The target is an FtsK gamma domain-containing protein from Vibrionaceae.

Target sequence: MNHDDLMMKLEQREQRILNQVVVGLSEREVFGTSAIQRLCRIGYNFARRIVELGVSEGLFCSVNDYQFSLTEQGKALSEKIKNQQKQPL

Starting nanobody (VHH) sequence: QVQLQESGGGLVQPGGSLRLSCAASGRTDIVFRMGWFRQAPGKGREFVASIRSYSGKTDYTDSVKGRFTISRDNAKNTMYLQMNNLKPEDTATYYCARGPSSRRYANENLYQHWGQGTQVTVSS

The two are predicted to dock like this:
Amino acid sequence: MNHDDLMMKLEQREQRILNQVVVGLSEREVFGTSAIQRLCRIGYNFARRIVELGVSEGLFCSVNDYQFSLTEQGKALSEKIKNQQKQPL
Amino acid sequence: QVQLQESGGGLVQPGGSLRLSCAASGRTDIVFRMGWFRQAPGKGREFVASIRSYSGKTDYTDSVKGRFTISRDNAKNTMYLQMNNLKPEDTATYYCARGPSSRRYANENLYQHWGQGTQVTVSS
């Protein structure tokens, strides 16, 4: 497996984890990296990367240095994922 | 499985404009990145522009900044590249591509799905 193949797999995993977060934390007013770590069973550094990705995609916004919330776009994505999971194959 | 189809290429005079379209079909993750790459005969494929699916954040190679605009219509699942003030050096086959939302937006190897290409020729 070359470097680009490894990077592709890691980024796909980041996307899967991001989807878990927007769904699993959609009922929270605010959350931090610890909530992500517990939900997704991942370490702090990976949870920080998920936060950075969510902010850069416009799905999370920073409330303060340690807390974040879903944006309206993040809430909309959560609903789309939930609806997609209900569709027949 | 995602399928991508480019359209809108053609022959245009220097200074002219073209708008490329890339229609996507199939079921994928909702969060993704799409991009345009181009390849002139005898040369490698180079990055042109990219756009993120939700934030709409865009990135451009330096030689097209101010002339090209990438956009996306989520309802139609279609990406566009508006190319203005075209120059002979823009002549190439243009490919649309789709992959994970990645900071390495210019690395073609991190795009998972590719179209067949559409020819753009800028000639007097």

Nothing here rests on a binding measurement; the structures and outcomes are all computed predictions.

The first mutant is Leu110→Ile, in the binder's CDR3 (numbering runs sequentially along each chain). The starting design has no reliable docked position, so Leu110 has no partners to name. This variant is predicted to be a worse binder than the start, which remains the running best. It has no reliable position either, so contacts can't explain the drop.

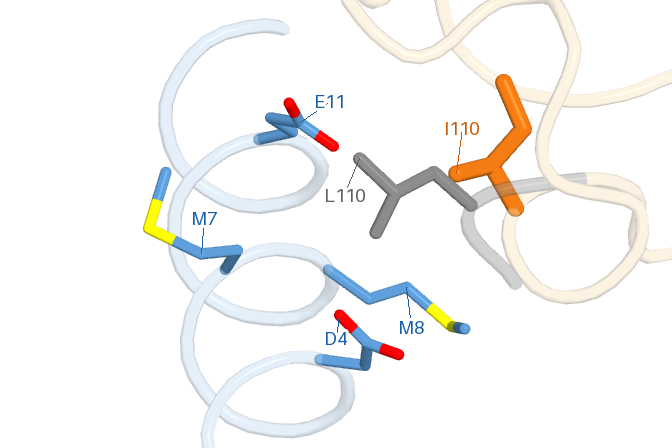
Leu110→Ile, with the old side chain in gray, the new one in orange, and the target's Asp4, Met7, Met8 and Glu11 in blue. The close-ups each come from a single predicted structure, whose polar contacts are dashed; the description keeps to bonds found in a majority of the models.

Ser55→Asp changes a CDR2 residue that also has no established contacts. The mutant loses affinity in the prediction. The swap adds a negative charge, but the complex is still too uncertain to say what that charge faces.

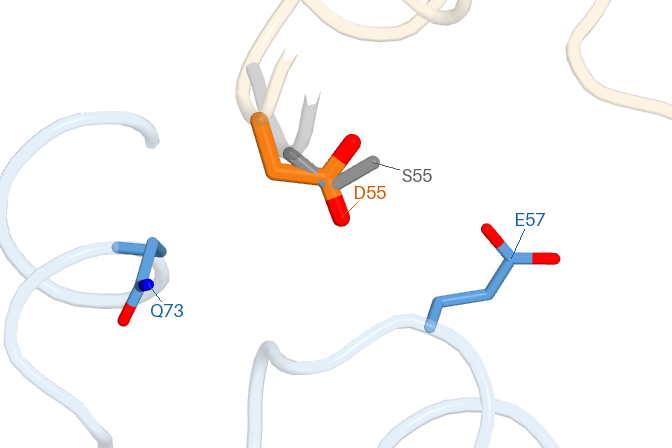
Ser55→Asp, with the old binder overlaid on the new pose and the target's Glu57 and Gln73 drawn.

Next come Ile30→Leu in CDR1 and Ser101→Tyr in CDR3, neither starting from a known contact. The pair is predicted to be affinity-lowering. No clear binding mode emerges, and the effects of the two swaps can't be separated.

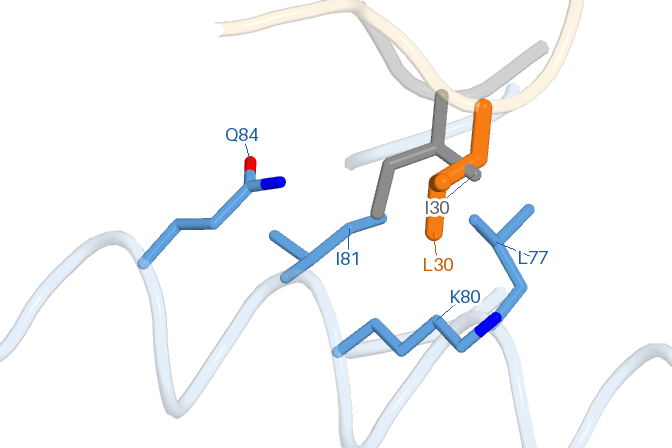
Ile30→Leu alongside the target's Leu77, Lys80, Ile81 and Gln84.

Arg27→Ile in CDR1 is paired with Gln112→Gly in CDR3, again with no partners assigned to the old residues. Should the binder carry both, its affinity is expected to fall. One swap removes a charge and the other a whole side chain, but the docking remains too vague to supply a reason.

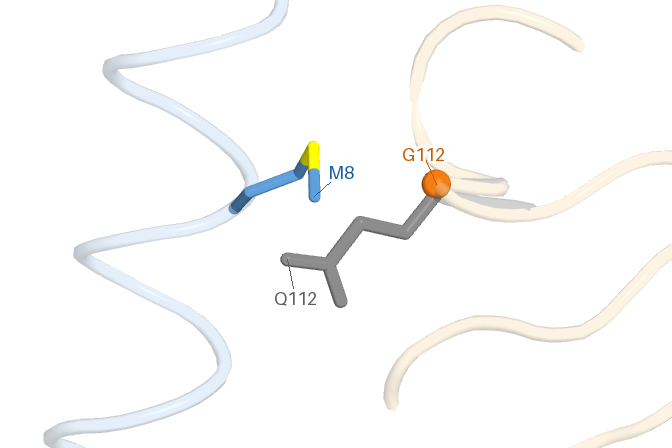
Gln112→Gly, with the old binder overlaid on the new pose and the target's Met8 drawn.

Asn109→Phe replaces a small polar CDR3 residue, whose contacts are undetermined, with an aromatic one. This mutant is modelled as a worse binder than the running best. The added hydrophobic surface doesn't settle the nanobody onto any one site.

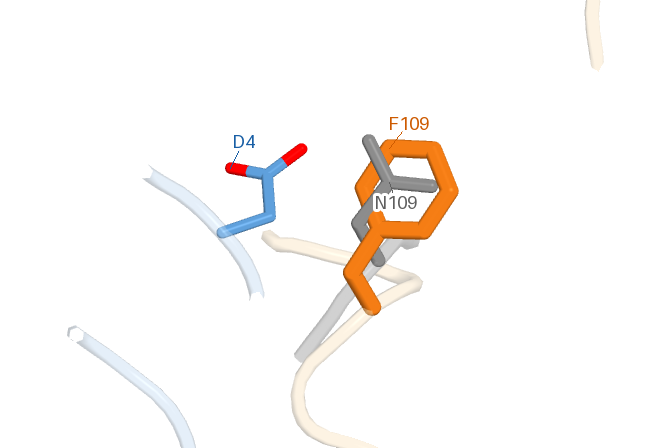
Asn109→Phe alongside the target's Asp4.

Tyr54→Gly takes a ring out of CDR2 while Ser101→His puts one into CDR3, at positions with no dependable contacts so far. The variant loses predicted affinity. Its placement on the target stays unresolved, and so does the cause.

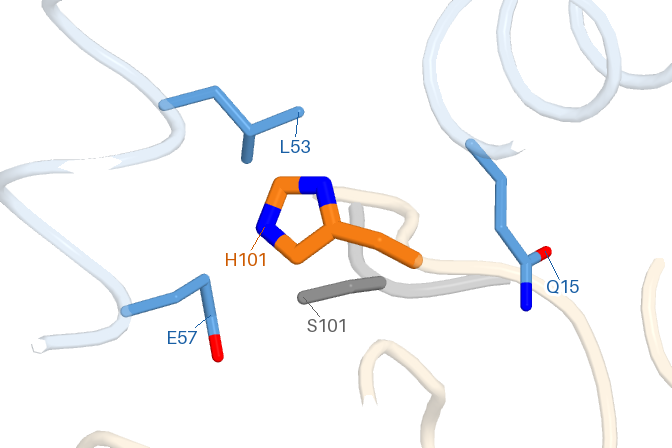
Ser101→His alongside the target's Gln15, Leu53 and Glu57.

Val31→Ile in CDR1 and Leu110→Tyr in CDR3 both enlarge residues whose partners are unknown. The combination is computed to be affinity-lowering. There is still no trustworthy interface to interpret, and the starting design remains the running best.

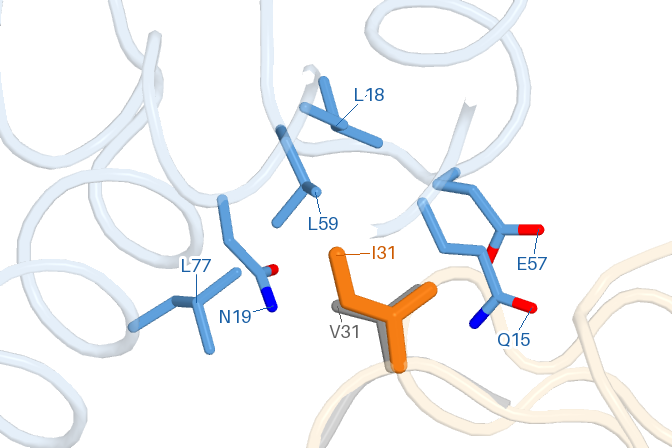
Val31→Ile alongside the target's Gln15, Leu18, Asn19, Glu57, Leu59 and Leu77.

Phe32→Leu trades a CDR1 ring, with no assignable contacts, for a smaller aliphatic side chain. With this swap, predicted affinity rises sharply, and the mutant becomes the running best. The nanobody now docks in a well-defined way. Its Leu32 rests against the target's Leu18, Leu53 and Glu57, and makes a backbone hydrogen bond to Gln15. A plausible reading is that leucine fits this partly hydrophobic spot between helices, where a rigid phenyl ring is too bulky. As the only change, it gets the credit.

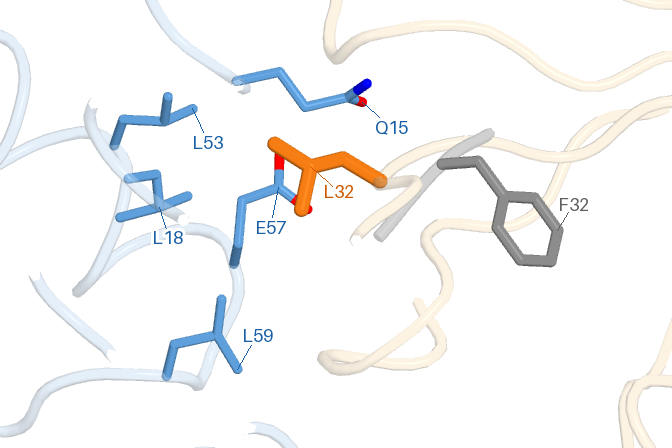
Phe32→Leu alongside the target's Gln15, Leu18, Leu53, Glu57 and Leu59.

On that background, the next mutant combines Thr28→Ile in CDR1 with Pro100→Phe in CDR3. Thr28 hydrogen bonds to the target's Gln84 through both backbone and side chain, while Pro100 lies against Met8, Glu11, Gln12 and Gln15 on a target helix. The result is a worse predicted binder than the running best.

Ile28 keeps only the backbone bond, having no hydroxyl, and Phe100 no longer touches Met8. The binder's Ile30 and Leu32 both lose their hold on the target's Gln15, and Leu32 also leaves Leu18. New contacts form elsewhere, with the target's Met8, Lys80 and Ile81, but apparently don't compensate. The larger ring may be nudging the binder off the helix, though either swap could be responsible.

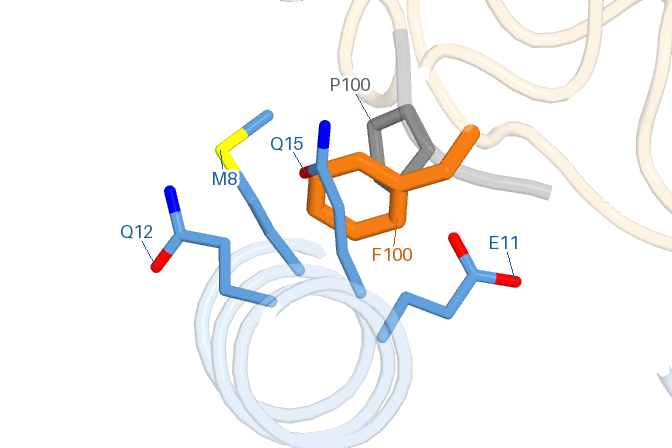
Pro100→Phe alongside the target's Met8, Glu11, Gln12 and Gln15.

Ile30→Val in CDR1 comes with Ser55→Thr in CDR2. Ile30 contacts the target's Gln15, Leu18, Asn19 and Leu77, with a backbone hydrogen bond to Gln15. Ser55 sits against the target's Glu57 and shares a backbone-to-backbone bond with it. This variant gains affinity in the model, so both swaps join Leu32 in the running best.

Val30 touches Leu18, Asn19, Leu59 and Leu77, and its backbone now bonds to Asn19. Thr55 stays against Glu57 without the backbone bond. Elsewhere, the binder's Gly26 and Asn74 gain backbone bonds to the target's Gln84 and Lys80, respectively, and Tyr54 reaches Gly58, while Leu32 gives up its bond to Gln15. The shorter valine may let CDR1 seat more comfortably among the target's leucines, but its share can't be separated from that of Thr55.

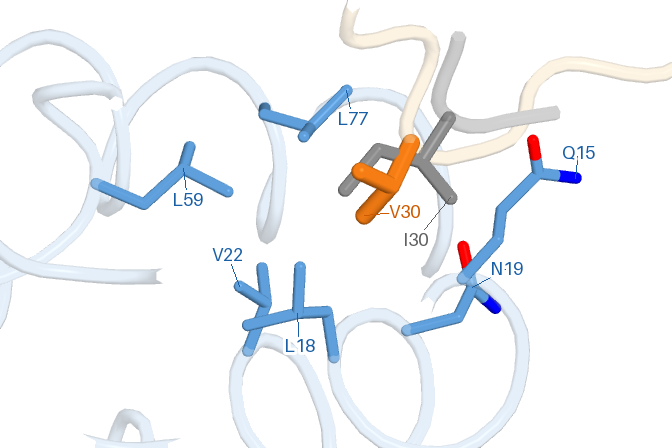
Ile30→Val alongside the target's Gln15, Leu18, Asn19, Val22, Leu59 and Leu77.

Thr28→Tyr is tried alone. In the running best, Thr28 leans on the target's Lys80 and makes a backbone hydrogen bond to Gln84. The swap is predicted to be roughly affinity-preserving, and Thr28 stays. Tyr28 makes the same contacts, although the binder loses its Gly26 bond to Gln84, its Asn77 bond to Lys80 and its Tyr54 contact with Gln73. There seems to be room for a ring here, perhaps because a backbone bond doesn't depend on one particular side chain.

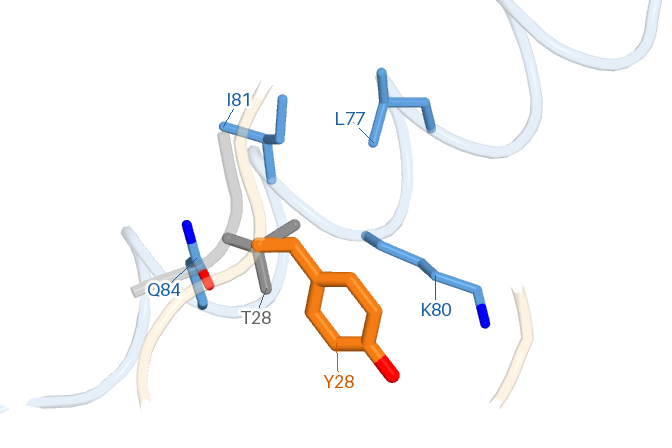
Thr28→Tyr alongside the target's Leu77, Lys80, Ile81 and Gln84.

Gly99→Ser and Leu110→Ile are both in CDR3. Gly99 only grazes the target's Gln15, whereas Leu110 lies against Asp4, Met7 and Met8. Should the binder carry these swaps, its affinity is expected to fall steeply.

Ser99 finds no consistent partner, and Ile110 just brushes Met8. The binder's Arg103 picks up the target's Glu11, but over in CDR1, Val30 loses Leu59 and Leu77, and Leu32 loses Leu18. Replacing a glycine or adding a β-branch could reshape CDR3 enough to loosen that hydrophobic packing. Ile110 also lowered predicted affinity in the starting design, but that doesn't settle which swap matters here.

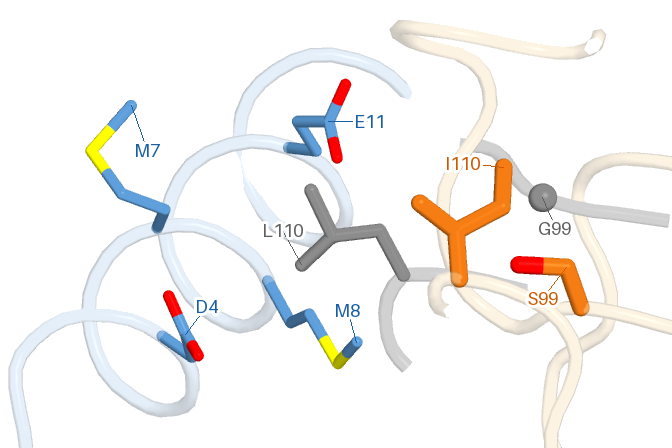
Leu110→Ile and Gly99→Ser, with the target's Asp4, Met7, Met8 and Glu11.

Thr28→Leu is combined with Tyr54→Gln. Thr28 has its contacts with the target's Lys80 and Gln84, and Tyr54, in CDR2, covers the target's loop residues Gly58 and Leu59 along with Gln73 and Leu77. This mutant is predicted to be a far worse binder than the running best, and it no longer docks reliably. Glutamine would be a poor substitute for a broad ring lying on leucines, which makes position 54 the natural suspect. Still, tolerance of tyrosine at 28 doesn't guarantee tolerance of leucine.

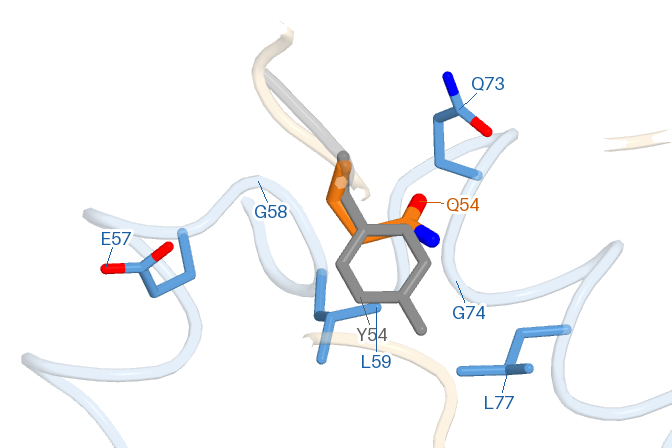
Tyr54→Gln, overlaid on the earlier design's pose, with the target's Gly58, Leu59, Gln73 and Leu77.

Thr28→Lys and Val30→Ile change CDR1 together, the latter restoring the original residue. Thr28 sits by the target's Lys80 and Gln84, while Val30 contacts Leu18, Asn19, Leu59 and Leu77. The variant loses a great deal of predicted affinity, and its binding mode dissolves into uncertainty. A lysine beside the target's Lys80 could be repelled, and isoleucine could undo valine's fit. Ile30 was compatible with a well-defined complex earlier, so size at 30 is unlikely to be the whole story.

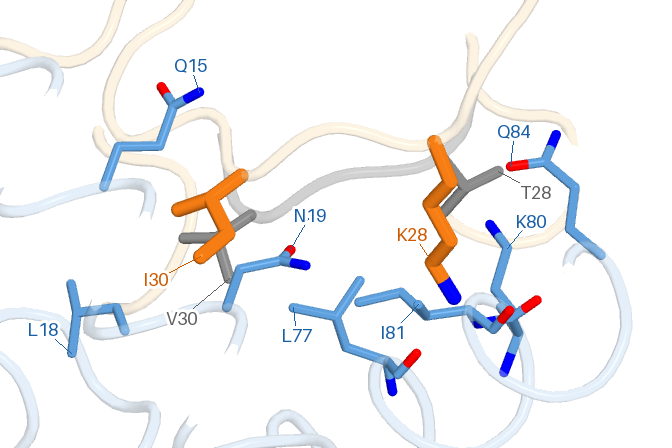
Val30→Ile and Thr28→Lys, overlaid on the earlier design's pose, with the target's Leu18, Asn19, Leu77, Lys80 and Gln84.

Gly26→Ser in CDR1 is paired with Arg52→Ile in CDR2. Gly26 makes a backbone hydrogen bond to the target's Gln84, and Arg52 forms a salt bridge with the target's Glu57. The pair is computed to be strongly affinity-lowering, and no dependable complex remains. Isoleucine can't make a salt bridge, so leaving Glu57 without its countercharge is a likely cause. Serine may also restrict a backbone shape that glycine allows.

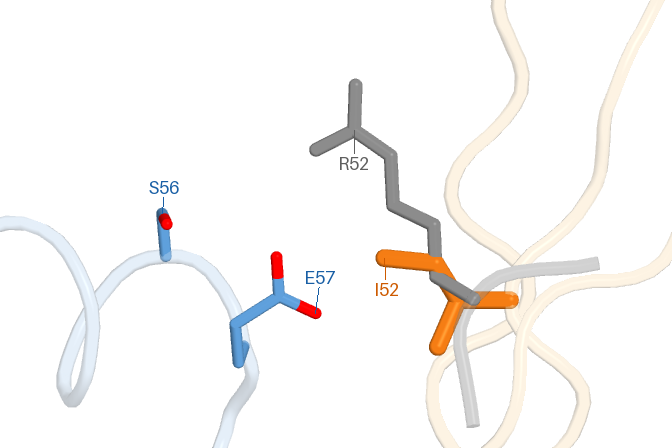
Arg52→Ile alongside the target's Ser56 and Glu57.

Pro100→Gln is a single swap at the CDR3 residue lying against the target's Met8, Glu11, Gln12 and Gln15. With glutamine here, affinity is predicted to drop sharply. The binder loses its defined position, and this time the cause is clearly position 100. Proline probably both stiffens the loop and offers a compact, nonpolar surface to the helix. Neither glutamine nor the phenylalanine tried earlier combines those properties.

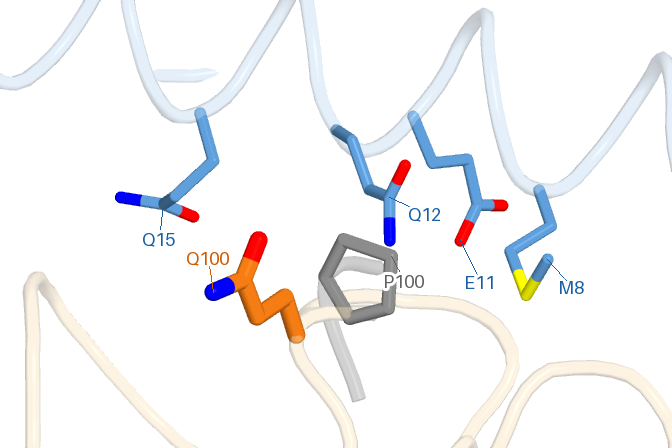
Pro100→Gln alongside the target's Met8, Glu11, Gln12 and Gln15.

Asn107→Arg and Leu110→Tyr both alter CDR3. Asn107 hydrogen bonds to the target's Asp4, and Leu110 lies against Asp4, Met7 and Met8. This mutant is predicted to be a better binder than the running best, and both swaps are kept.

Arg107 forms a salt bridge with Asp4, while Tyr110 makes only glancing contact with Asp4 and Met8. The binder's Leu32 regains its backbone bond to Gln15, Asp29 meets Asn19, and Ser102 meets Glu57. In exchange, Val30 loses the target's Leu77, and Tyr54 stops packing against Gly58 and Gln73. The new charge pair is the more persuasive explanation, since Tyr110 touches little and was part of an unfavorable pair earlier. Arg107 is never tested alone, however.

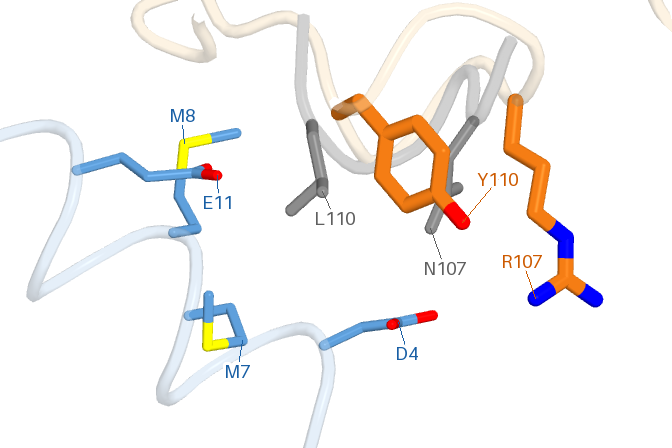
Leu110→Tyr and Asn107→Arg, with the target's Asp4, Met7, Met8 and Glu11.

That mutant is the best design overall. It carries Ile30→Val, Phe32→Leu, Ser55→Thr, Asn107→Arg and Leu110→Tyr, and is predicted to bind far better than the start, with a well-defined interface.

Final sequence: QVQLQESGGGLVQPGGSLRLSCAASGRTDVVLRMGWFRQAPGKGREFVASIRSYTGKTDYTDSVKGRFTISRDNAKNTMYLQMNNLKPEDTATYYCARGPSSRRYARENYYQHWGQGTQVTVSS

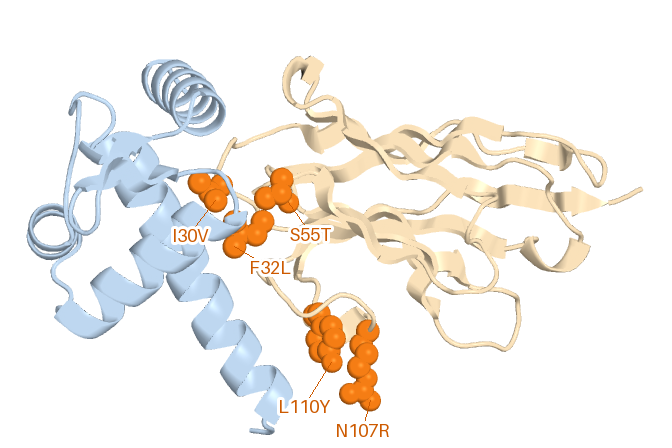
The whole final complex, with the target in pale blue, the binder in pale orange, and the side chains that differ from the start as orange spheres.

For this target, the predictions favor modest-sized aliphatic residues in CDR1. The best-supported choice is leucine at binder position 32, against the target's Leu18, Leu53 and Glu57. Beside it, Val30 packs among the target's Gln15, Leu18, Asn19, Val22 and Leu59, and both binder residues anchor their backbones to Gln15. In CDR2, the models favor keeping the Tyr54 ring over the target's Leu59 and Leu77, with Thr55 against Glu57. In CDR3, they favor proline at 100, along the helix from Met8 to Gln15.

Around that packing, they favor positive charges facing the target's acids: Arg52 with Glu57, Arg104 with Asp4 and Glu11, and Arg107 with Asp4. The binder's Ser101 and Asn109 add hydrogen bonds to Glu11 and Asp4, respectively. The target's Lys80 and Gln84 are held by neutral partners, namely Gly26, Thr28 and the framework's Asn74 and Asn77, with tyrosine also tolerated at 28.

The clearest things to avoid, according to the predictions, are phenylalanine at 32 and glutamine at 100. Isoleucine at 110 fares poorly both times it appears. Removing Arg52, Tyr54 or either glycine at 26 and 99, or placing a lysine at 28, also looks risky, though each of those warnings comes from mutants with more than one swap.